A leucine on one helix of the target, a Sel1 repeat family protein from Pseudomonadota, lies where the CDR1 and CDR3 loops of the starting nanobody meet. Around it are further nonpolar side chains and several arginines. All structures and binding outcomes described here are computed, and none has been measured.

Target sequence: MAFTDVETAEAHAAADSNDPTGEDLCKLGLLYSTGQCGVVDYVEAHKWFNLAALMGSEPAKHYRRELSGEMDGEQIAAAQRAAREWLSTRH

Starting nanobody: QLQLVESGGGLVQAGGSMRLSCAASGTGDPALMGWHRQAPGKQRELVAKIVSVKTTYDDSVKGRFTISRDNTKNTVYLQMNSLKVEDTAVYYCAAEVLSRDGDEYWGQGTQVTVSS

In silico complex, binder last:
């Protein structure tokens, strides 16, 4: 899947917003899992898919499962910690 | 493995109030907790959920129901005010953990019956 530069900027801005949607966070996960931000980062992608799923994104549940199959236990643990840290700093 | 135990259901008159509780126990740290309900002959539907401090409500309950969470007890509450007969349903507690595949957990359900 390819993202435009506008779509990439919008996904980052949405994640920084006060009330990001599950769809917004799912796009961010795709950005990091496909390397649209310049590098593939499965830990960051898994973090965003997990958070997107919590915010109601059904596609993110699917992407999370697929990505988990490509990650080891330490990567999964790092992604979980990052997702929980993001939640703890939100308001 | 999380286990969810609902309490607080029962019979209430229309216009009345009721508070549901759901305690989570076992292993896991649920990031999302919430309530669903299923009326006779209908599909289970989301009522309210809470992720960190963010709450989400079905439109039919906005302004009447309040979800809250005590993280020190891993317990979620649903305060239901101005109850209507159409709120009659089995109410299920649900939880999701931040895990490899996002495990979901459900309680046994508690009956809420609103009589006119």
């Amino acid at each position: 899947m390819a993202f435009t530069d506008v779509e990439t900027a919008e996904a980052h801005a949405a994640a920084d917003s006060n009330d990001p949607t599950g769809e917004d966070l799912c796009k961010l996960g795709l950005l990091y899992s496909t390397g649209q931000c310049g590098v593939v980062d499965y830990v960051e992608a898994h973090k965003w898919f997990n958070l997107a799923a919590l915010m109601g994104s059904e596609p993110a549940k699917h992407y999370r499962r697929e990505l988990s199959g490509e990650m080891d236990g330490e990567q999964i643990a790092a992604a979980q910690r990052a997702a929980r840290e993001w939640l703890s700093t939100r308001h | 493995q999380l286990q969810l135990v609902e309490s607080g259901g029962g019979l209430v008159q229309a216009g009345g109030s009721m508070r549901l509780s759901c305690a989570a126990s076992g292993t896991g740290d649920p990031a999302l907790m919430g309530w669903h309900r299923q009326a006779p002959g209908k599909q289970r539907e989301l009522v309210a959920k809470i992720v960190s401090v963010k709450t989400t409500y079905d439109d039919s309950v906005k302004g009447r129901f309040t979800i809250s969470r005590d993280n020190t007890k891993n317990t979620v509450y649903l305060q239901m005010n101005s109850l209507k007969v159409e709120d009659t349903a089995v109410y299920y507690c649900a939880a999701e953990v931040l895990s490899r595949d996002g495990d979901e957990y459900w309680g046994q359900g508690t009956q809420v019956t609103v009589s006119s």

Numbering is sequential along each chain and follows no antibody scheme. The leucine is target Leu54, and binder Ala31, Leu32, Glu96 and Leu98 rest against it. Each design makes one substitution in the running best, initially the starting nanobody, and is compared with it.

### Design 1: Ser99

Changing serine 99 to lysine in CDR3 is predicted to impair binding. The serine's backbone hydrogen-bonds to target Asn50, whereas the lysine variant cannot be placed reliably, perhaps because the longer side chain lacks room.

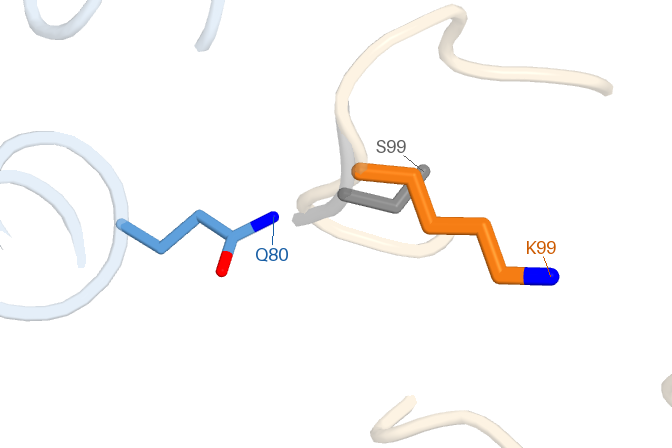
Serine 99 to lysine near target Gln80, with the old side chain gray, the new one orange and the target blue. Here and below, any dashes link polar atoms that lie close in one sampled model; the text counts only contacts that most of the models share.

### Design 2: Val53

Valine 53 to asparagine in CDR2 is predicted to be tolerated, without gain, and is not kept. Valine leans on target His91 while asparagine only grazes it, suggesting that this contact contributes little.

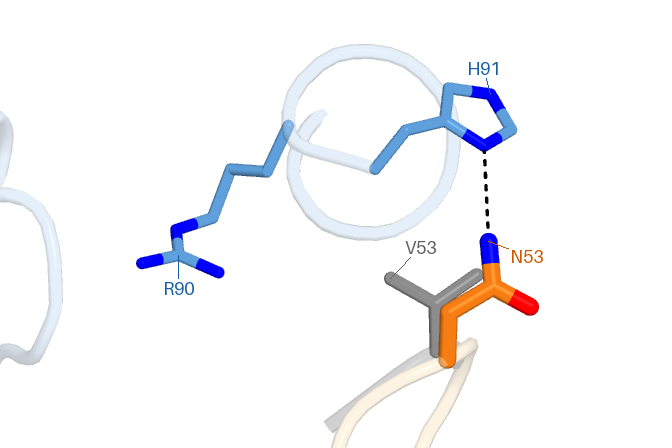
Valine 53 to asparagine beside target Arg90 and His91.

### Design 3: Arg100

With arginine 100 to glutamate in CDR3, the modelled interaction gets weaker. Arginine lies against target Ser68 and Ile76 and forms hydrogen bonds with His46 and Ser68. The variant's position is uncertain, but glutamate's side chain cannot replace arginine as a hydrogen-bond donor.

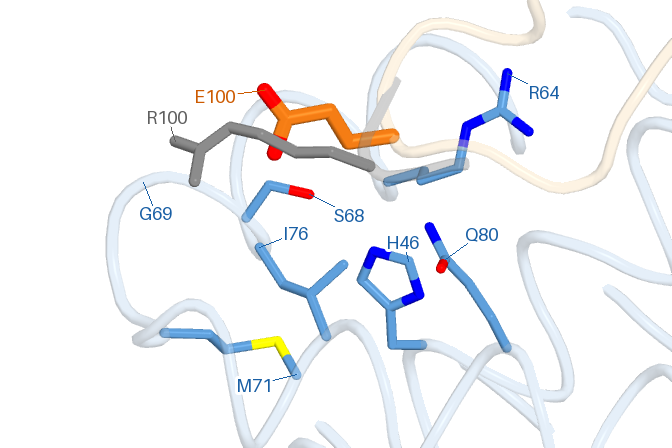
Arginine 100 to glutamate among target His46, Ser68 and Ile76.

### Design 4: Asp103

Aspartate 103 to threonine in CDR3 leaves predicted binding about the same. Neither residue makes lasting contact with the target, and aspartate stays.

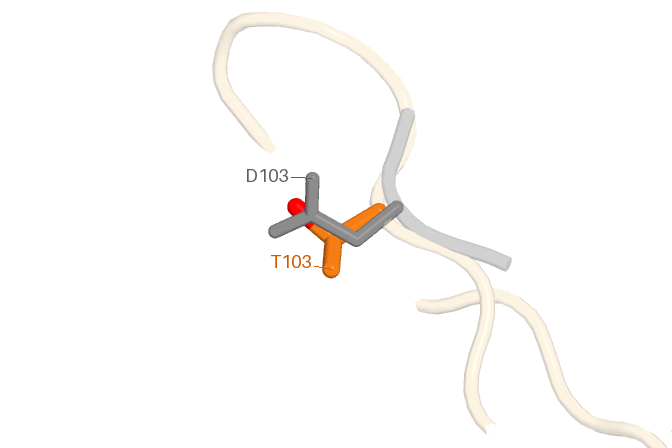
Aspartate 103 to threonine, with no target residue close enough to draw.

### Design 5: Val51

Little change in affinity is expected from valine 51 to isoleucine in CDR2. The larger side chain settles against target Leu54 and Met55, which valine only brushes, but binder Glu104 loses its salt bridge to target Lys61. These effects may cancel, and valine is retained.

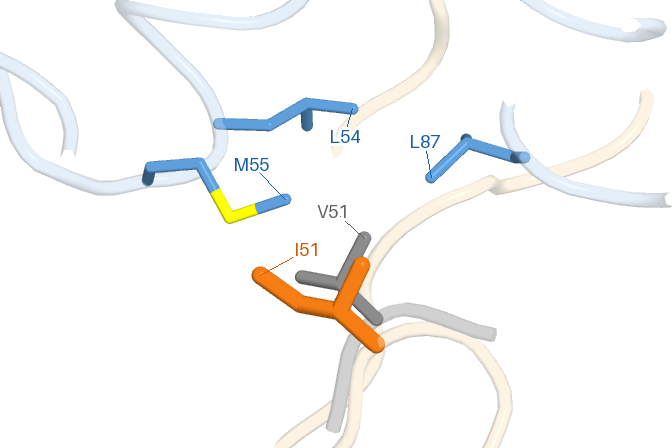
Valine 51 to isoleucine near target Leu54, Met55 and Leu87.

### Design 6: Lys49

Lysine 49 to phenylalanine in CDR2 is predicted to be damaging. Lysine makes only glancing contact with target Leu54, Met55 and Gly56, and the variant has no dependable placement, so the contacts leave the loss unexplained.

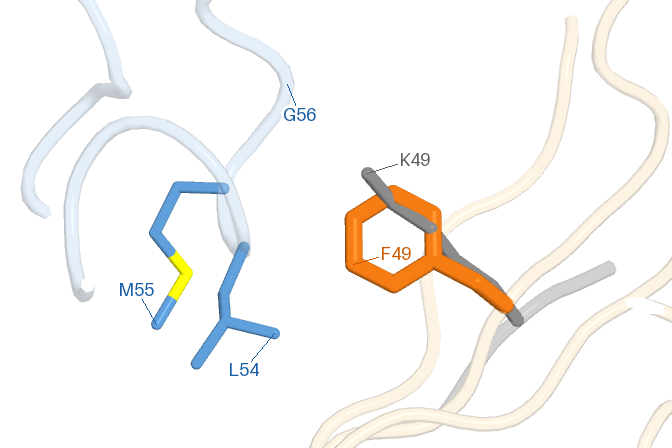
Lysine 49 to phenylalanine beside target Leu54, Met55 and Gly56.

### Design 7: Leu32

Leucine 32 to glycine in CDR1 is predicted to improve binding greatly. The position gives up most of its contact with target Leu54, while binder Leu98 gains contact with target Leu51. Removing the side chain may relieve crowding or let the loops settle more favorably. This design becomes the running best.

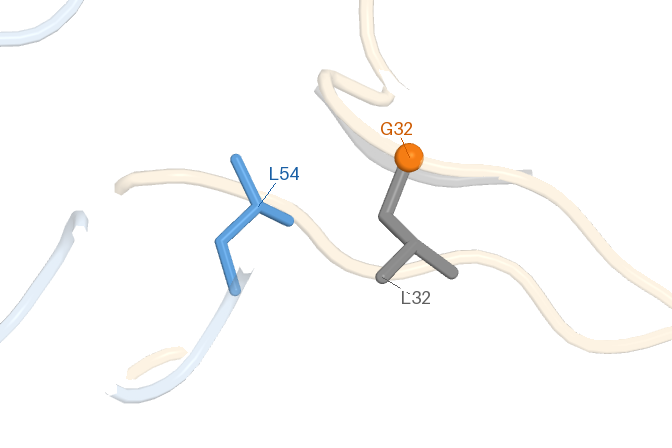
Leucine 32 to glycine next to target Leu54.

### Design 8: Asp101

Changing aspartate 101 to tyrosine in CDR3 is expected to enhance affinity. The backbone hydrogen bond to target Arg64 persists, and tyrosine adds packing against Arg65 and Ser68. Binder Arg100 also gains a hydrogen bond to the backbone of target Met71. Despite the nearby arginines, a broad ring seems more useful here than a negative charge, and the substitution is carried forward.

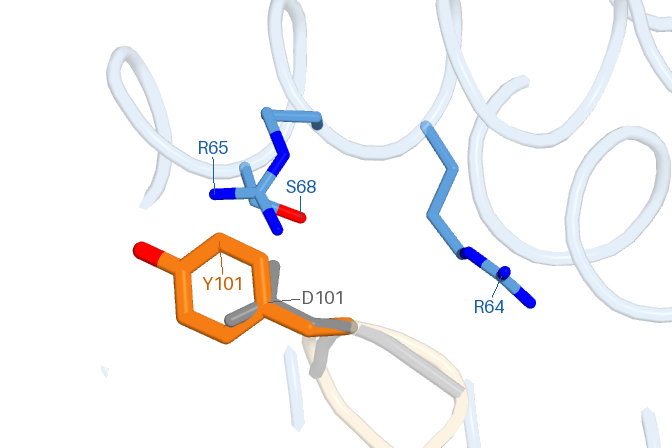
Aspartate 101 to tyrosine with target Arg64, Arg65 and Ser68.

### Design 9: Lys54

The modelled interaction gets stronger with lysine 54 to tyrosine in the binder's CDR2. A salt bridge to target Asp19 gives way to packing against Pro20, Met55, Trp86 and Arg90, and binder Ser52 and Val53 now also meet target Arg90. Covering this largely nonpolar patch probably outweighs an ion pair that competes with water. Although binder Leu98 loses contact with target Leu51, this design becomes the running best.

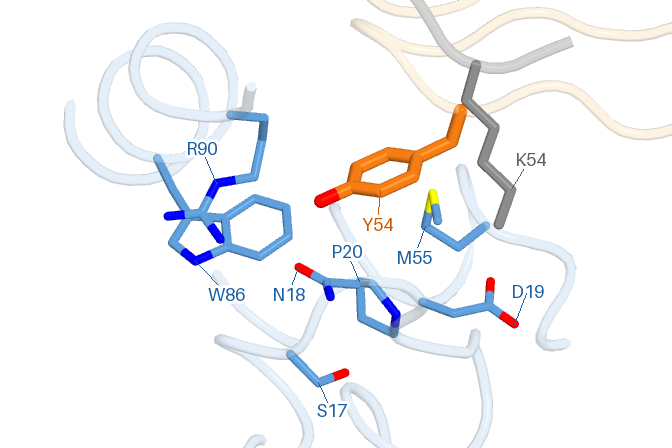
Lysine 54 to tyrosine among target Asp19, Pro20, Met55, Trp86 and Arg90.

### Design 10: Arg100

Arginine 100 to isoleucine is expected to reduce affinity. Isoleucine still lies against target Ser68 and Ile76, but the position's hydrogen bonds vanish, and binder Tyr101 loses its hold on target Arg64 and Arg65. Nonpolar contact alone appears insufficient.

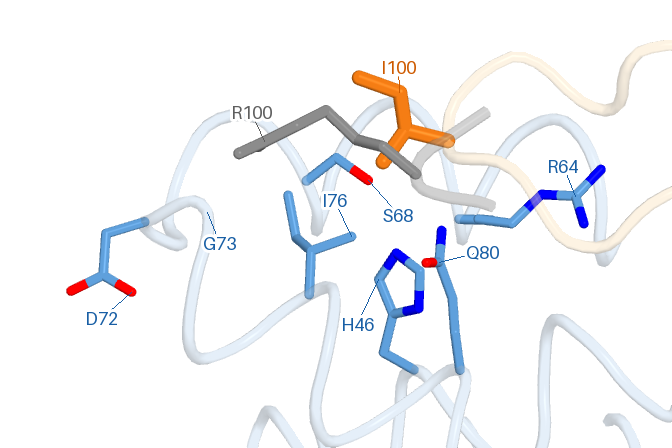
Arginine 100 to isoleucine near target His46, Arg64, Ser68 and Ile76.

### Design 11: Leu98

Leucine 98 to tyrosine in CDR3 is predicted to impair binding severely. Tyrosine keeps contact with target Asn50, Leu54, Ala83 and Arg84 and presses against Gln80. However, the backbone hydrogen bonds from binder positions 98, 99 and 100 to target Gln80, Asn50 and His46, respectively, disappear. The larger ring probably displaces the loop.

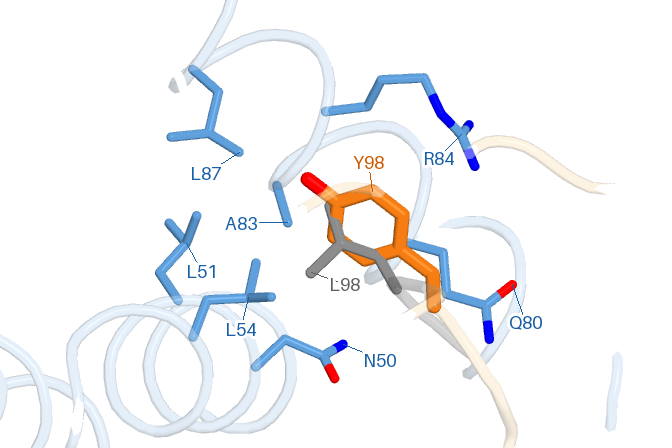
Leucine 98 to tyrosine among target Asn50, Leu54, Gln80, Ala83 and Arg84.

### Design 12: Tyr54

With tyrosine 54 to alanine in the binder, the modelled interaction gets weaker. A methyl group cannot cover the patch around target Trp86, and binder Ser52 and Val53 lose contact with target Arg90. The earlier gain therefore seems to owe something to the ring itself, beyond the removal of lysine.

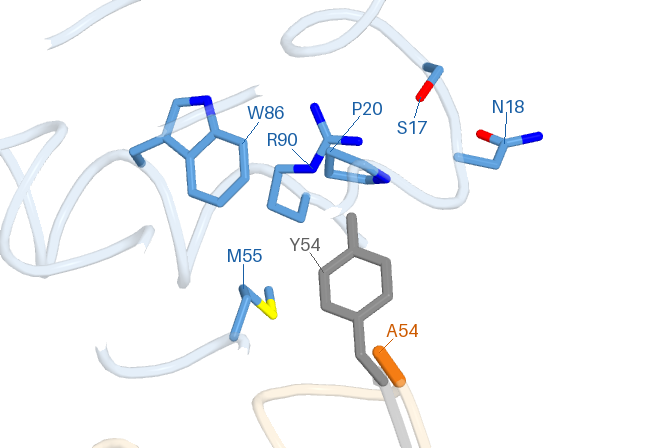
Tyrosine 54 to alanine facing target Pro20, Met55, Trp86 and Arg90.

### Design 13: Lys49

Lysine 49 to isoleucine is expected to reduce affinity sharply. In the running best, lysine now donates a hydrogen bond to the backbone of target Leu54. Isoleucine cannot do so and only skims the surface, while binder Val51 loses contact with target Met55. A need for a long donor would also fit the phenylalanine result.

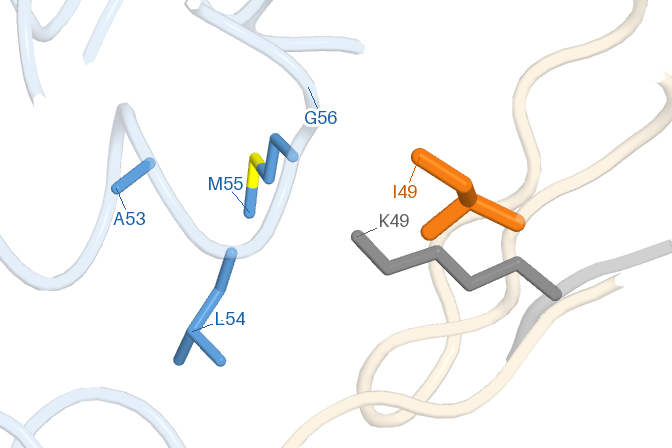
Lysine 49 to isoleucine beside target Ala53, Leu54, Met55 and Gly56.

### Design 14: Ser52

Changing serine 52 to leucine in CDR2 is predicted to be highly damaging. Serine hydrogen-bonds to the backbone of target Leu87 and nestles against Arg90. No reliable arrangement emerges for the variant, though the lost hydroxyl and added bulk are both plausible causes.

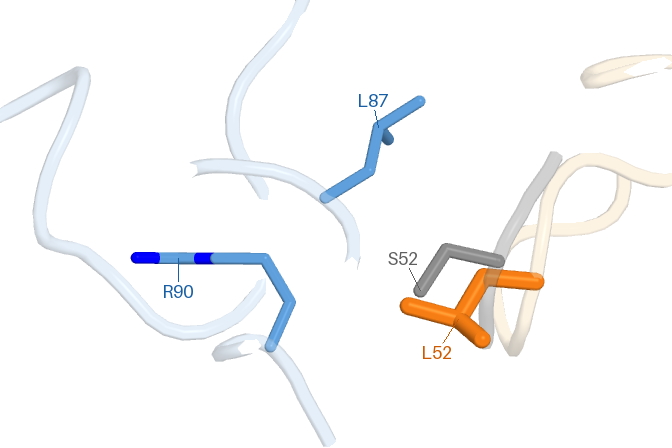
Serine 52 to leucine near target Leu87 and Arg90.

### Design 15: Arg100

Arginine 100 to glutamine is predicted to impair binding. Glutamine preserves packing against target Ser68 and Ile76, and its own backbone still bonds to Ser68. The bonds to target His46 and to the backbone of Ser68 and Met71 are lost, suggesting that a shorter, neutral donor is inadequate.

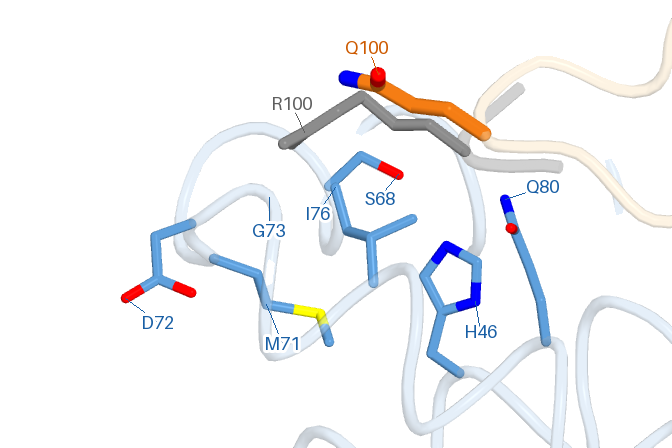
Arginine 100 to glutamine with target His46, Ser68, Met71 and Ile76.

### Design 16: Tyr54

Affinity is expected to fall with tyrosine 54 to histidine in the binder. Histidine retains contact with target Met55 but gives up Pro20, Trp86 and Arg90. The smaller, more polar ring apparently covers too little of the patch.

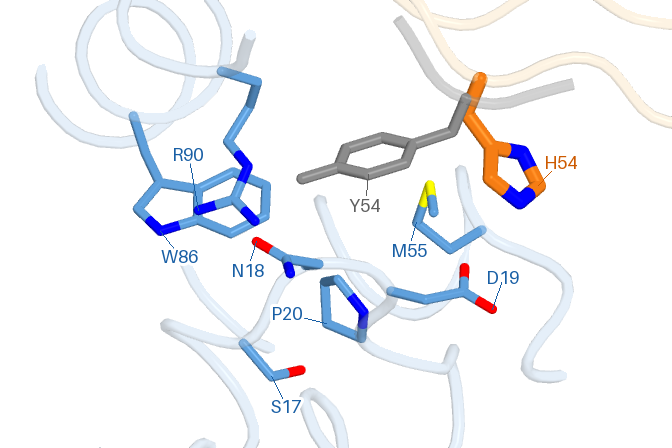
Tyrosine 54 to histidine among target Pro20, Met55, Trp86 and Arg90.

### Design 17: Arg100

Arginine 100 to methionine makes the modelled interaction weaker. Like isoleucine, methionine rests on target Ser68 and Ile76 without any of arginine's hydrogen bonds. Length and flexibility do not seem to compensate for the missing guanidinium group.

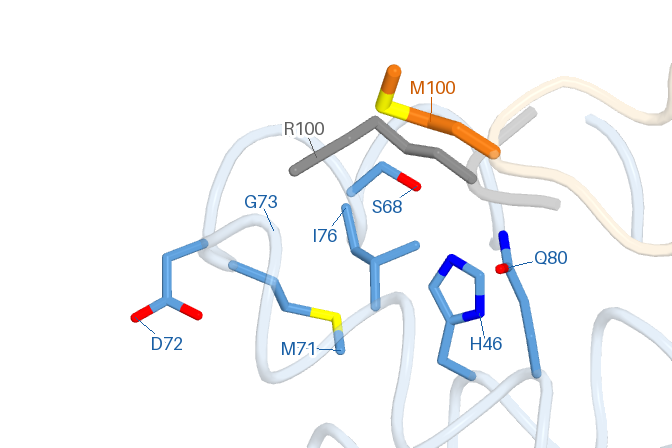
Arginine 100 to methionine near target His46, Ser68, Met71 and Ile76.

### Design 18: Glu104

Glutamate 104 to proline in CDR3 is predicted to be damaging. The salt bridge to target Lys61 disappears, as do hydrogen bonds from binder Arg100 to target His46 and Met71 and from binder Tyr101 to target Arg64. Because design 5 loses the same bridge without net cost, proline's constraint on the loop may be partly responsible.

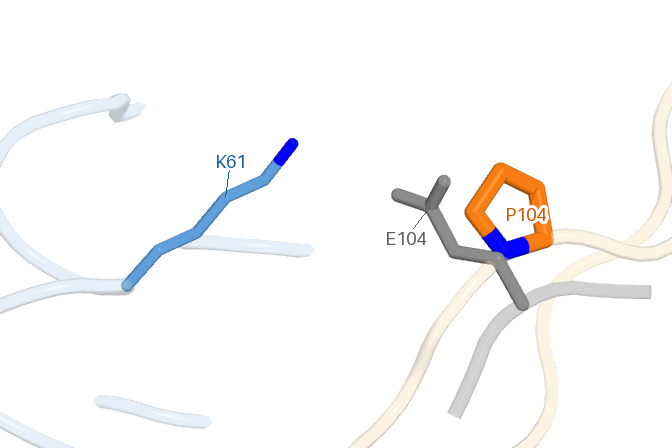
Glutamate 104 to proline beside target Lys61.

### The overall best

Design 9 is the overall best and is predicted to bind far better than the starting nanobody. It combines leucine 32 to glycine, aspartate 101 to tyrosine and lysine 54 to tyrosine.

Final sequence: QLQLVESGGGLVQAGGSMRLSCAASGTGDPAGMGWHRQAPGKQRELVAKIVSVYTTYDDSVKGRFTISRDNTKNTVYLQMNSLKVEDTAVYYCAAEVLSRYGDEYWGQGTQVTVSS

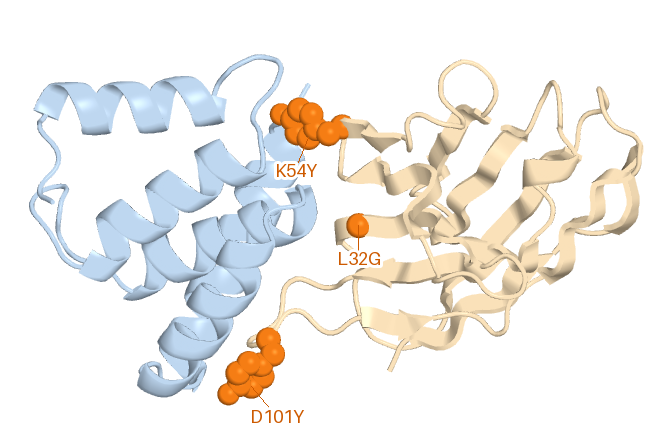
The whole final complex, with the target pale blue, the binder pale orange and the side chains that differ from the start as orange spheres.

### What the target wants

The predictions favor an interface carried by the binder's CDR2 and CDR3, with glycine preferred to leucine at position 32 in CDR1. In CDR2, they favor a large aromatic ring at position 54 over the patch around target Trp86, with a long donor at 49 and a small hydroxyl side chain at 52, both bonding to the target's backbone.

In CDR3, they favor a medium aliphatic side chain at 98, arginine at 100 to reach the backbone of target Ser68 and Met71, and tyrosine at 101 against target Arg65. Binder Ser99 and Glu104 are each preferred to the one alternative tried, while positions 51, 53 and 103 tolerate the modest substitutions tested.

The predictions argue against nonpolar replacements for the side chains that bond to the target's backbone, added bulk at binder positions 52, 98 or 99, a smaller residue at 54, and proline at 104.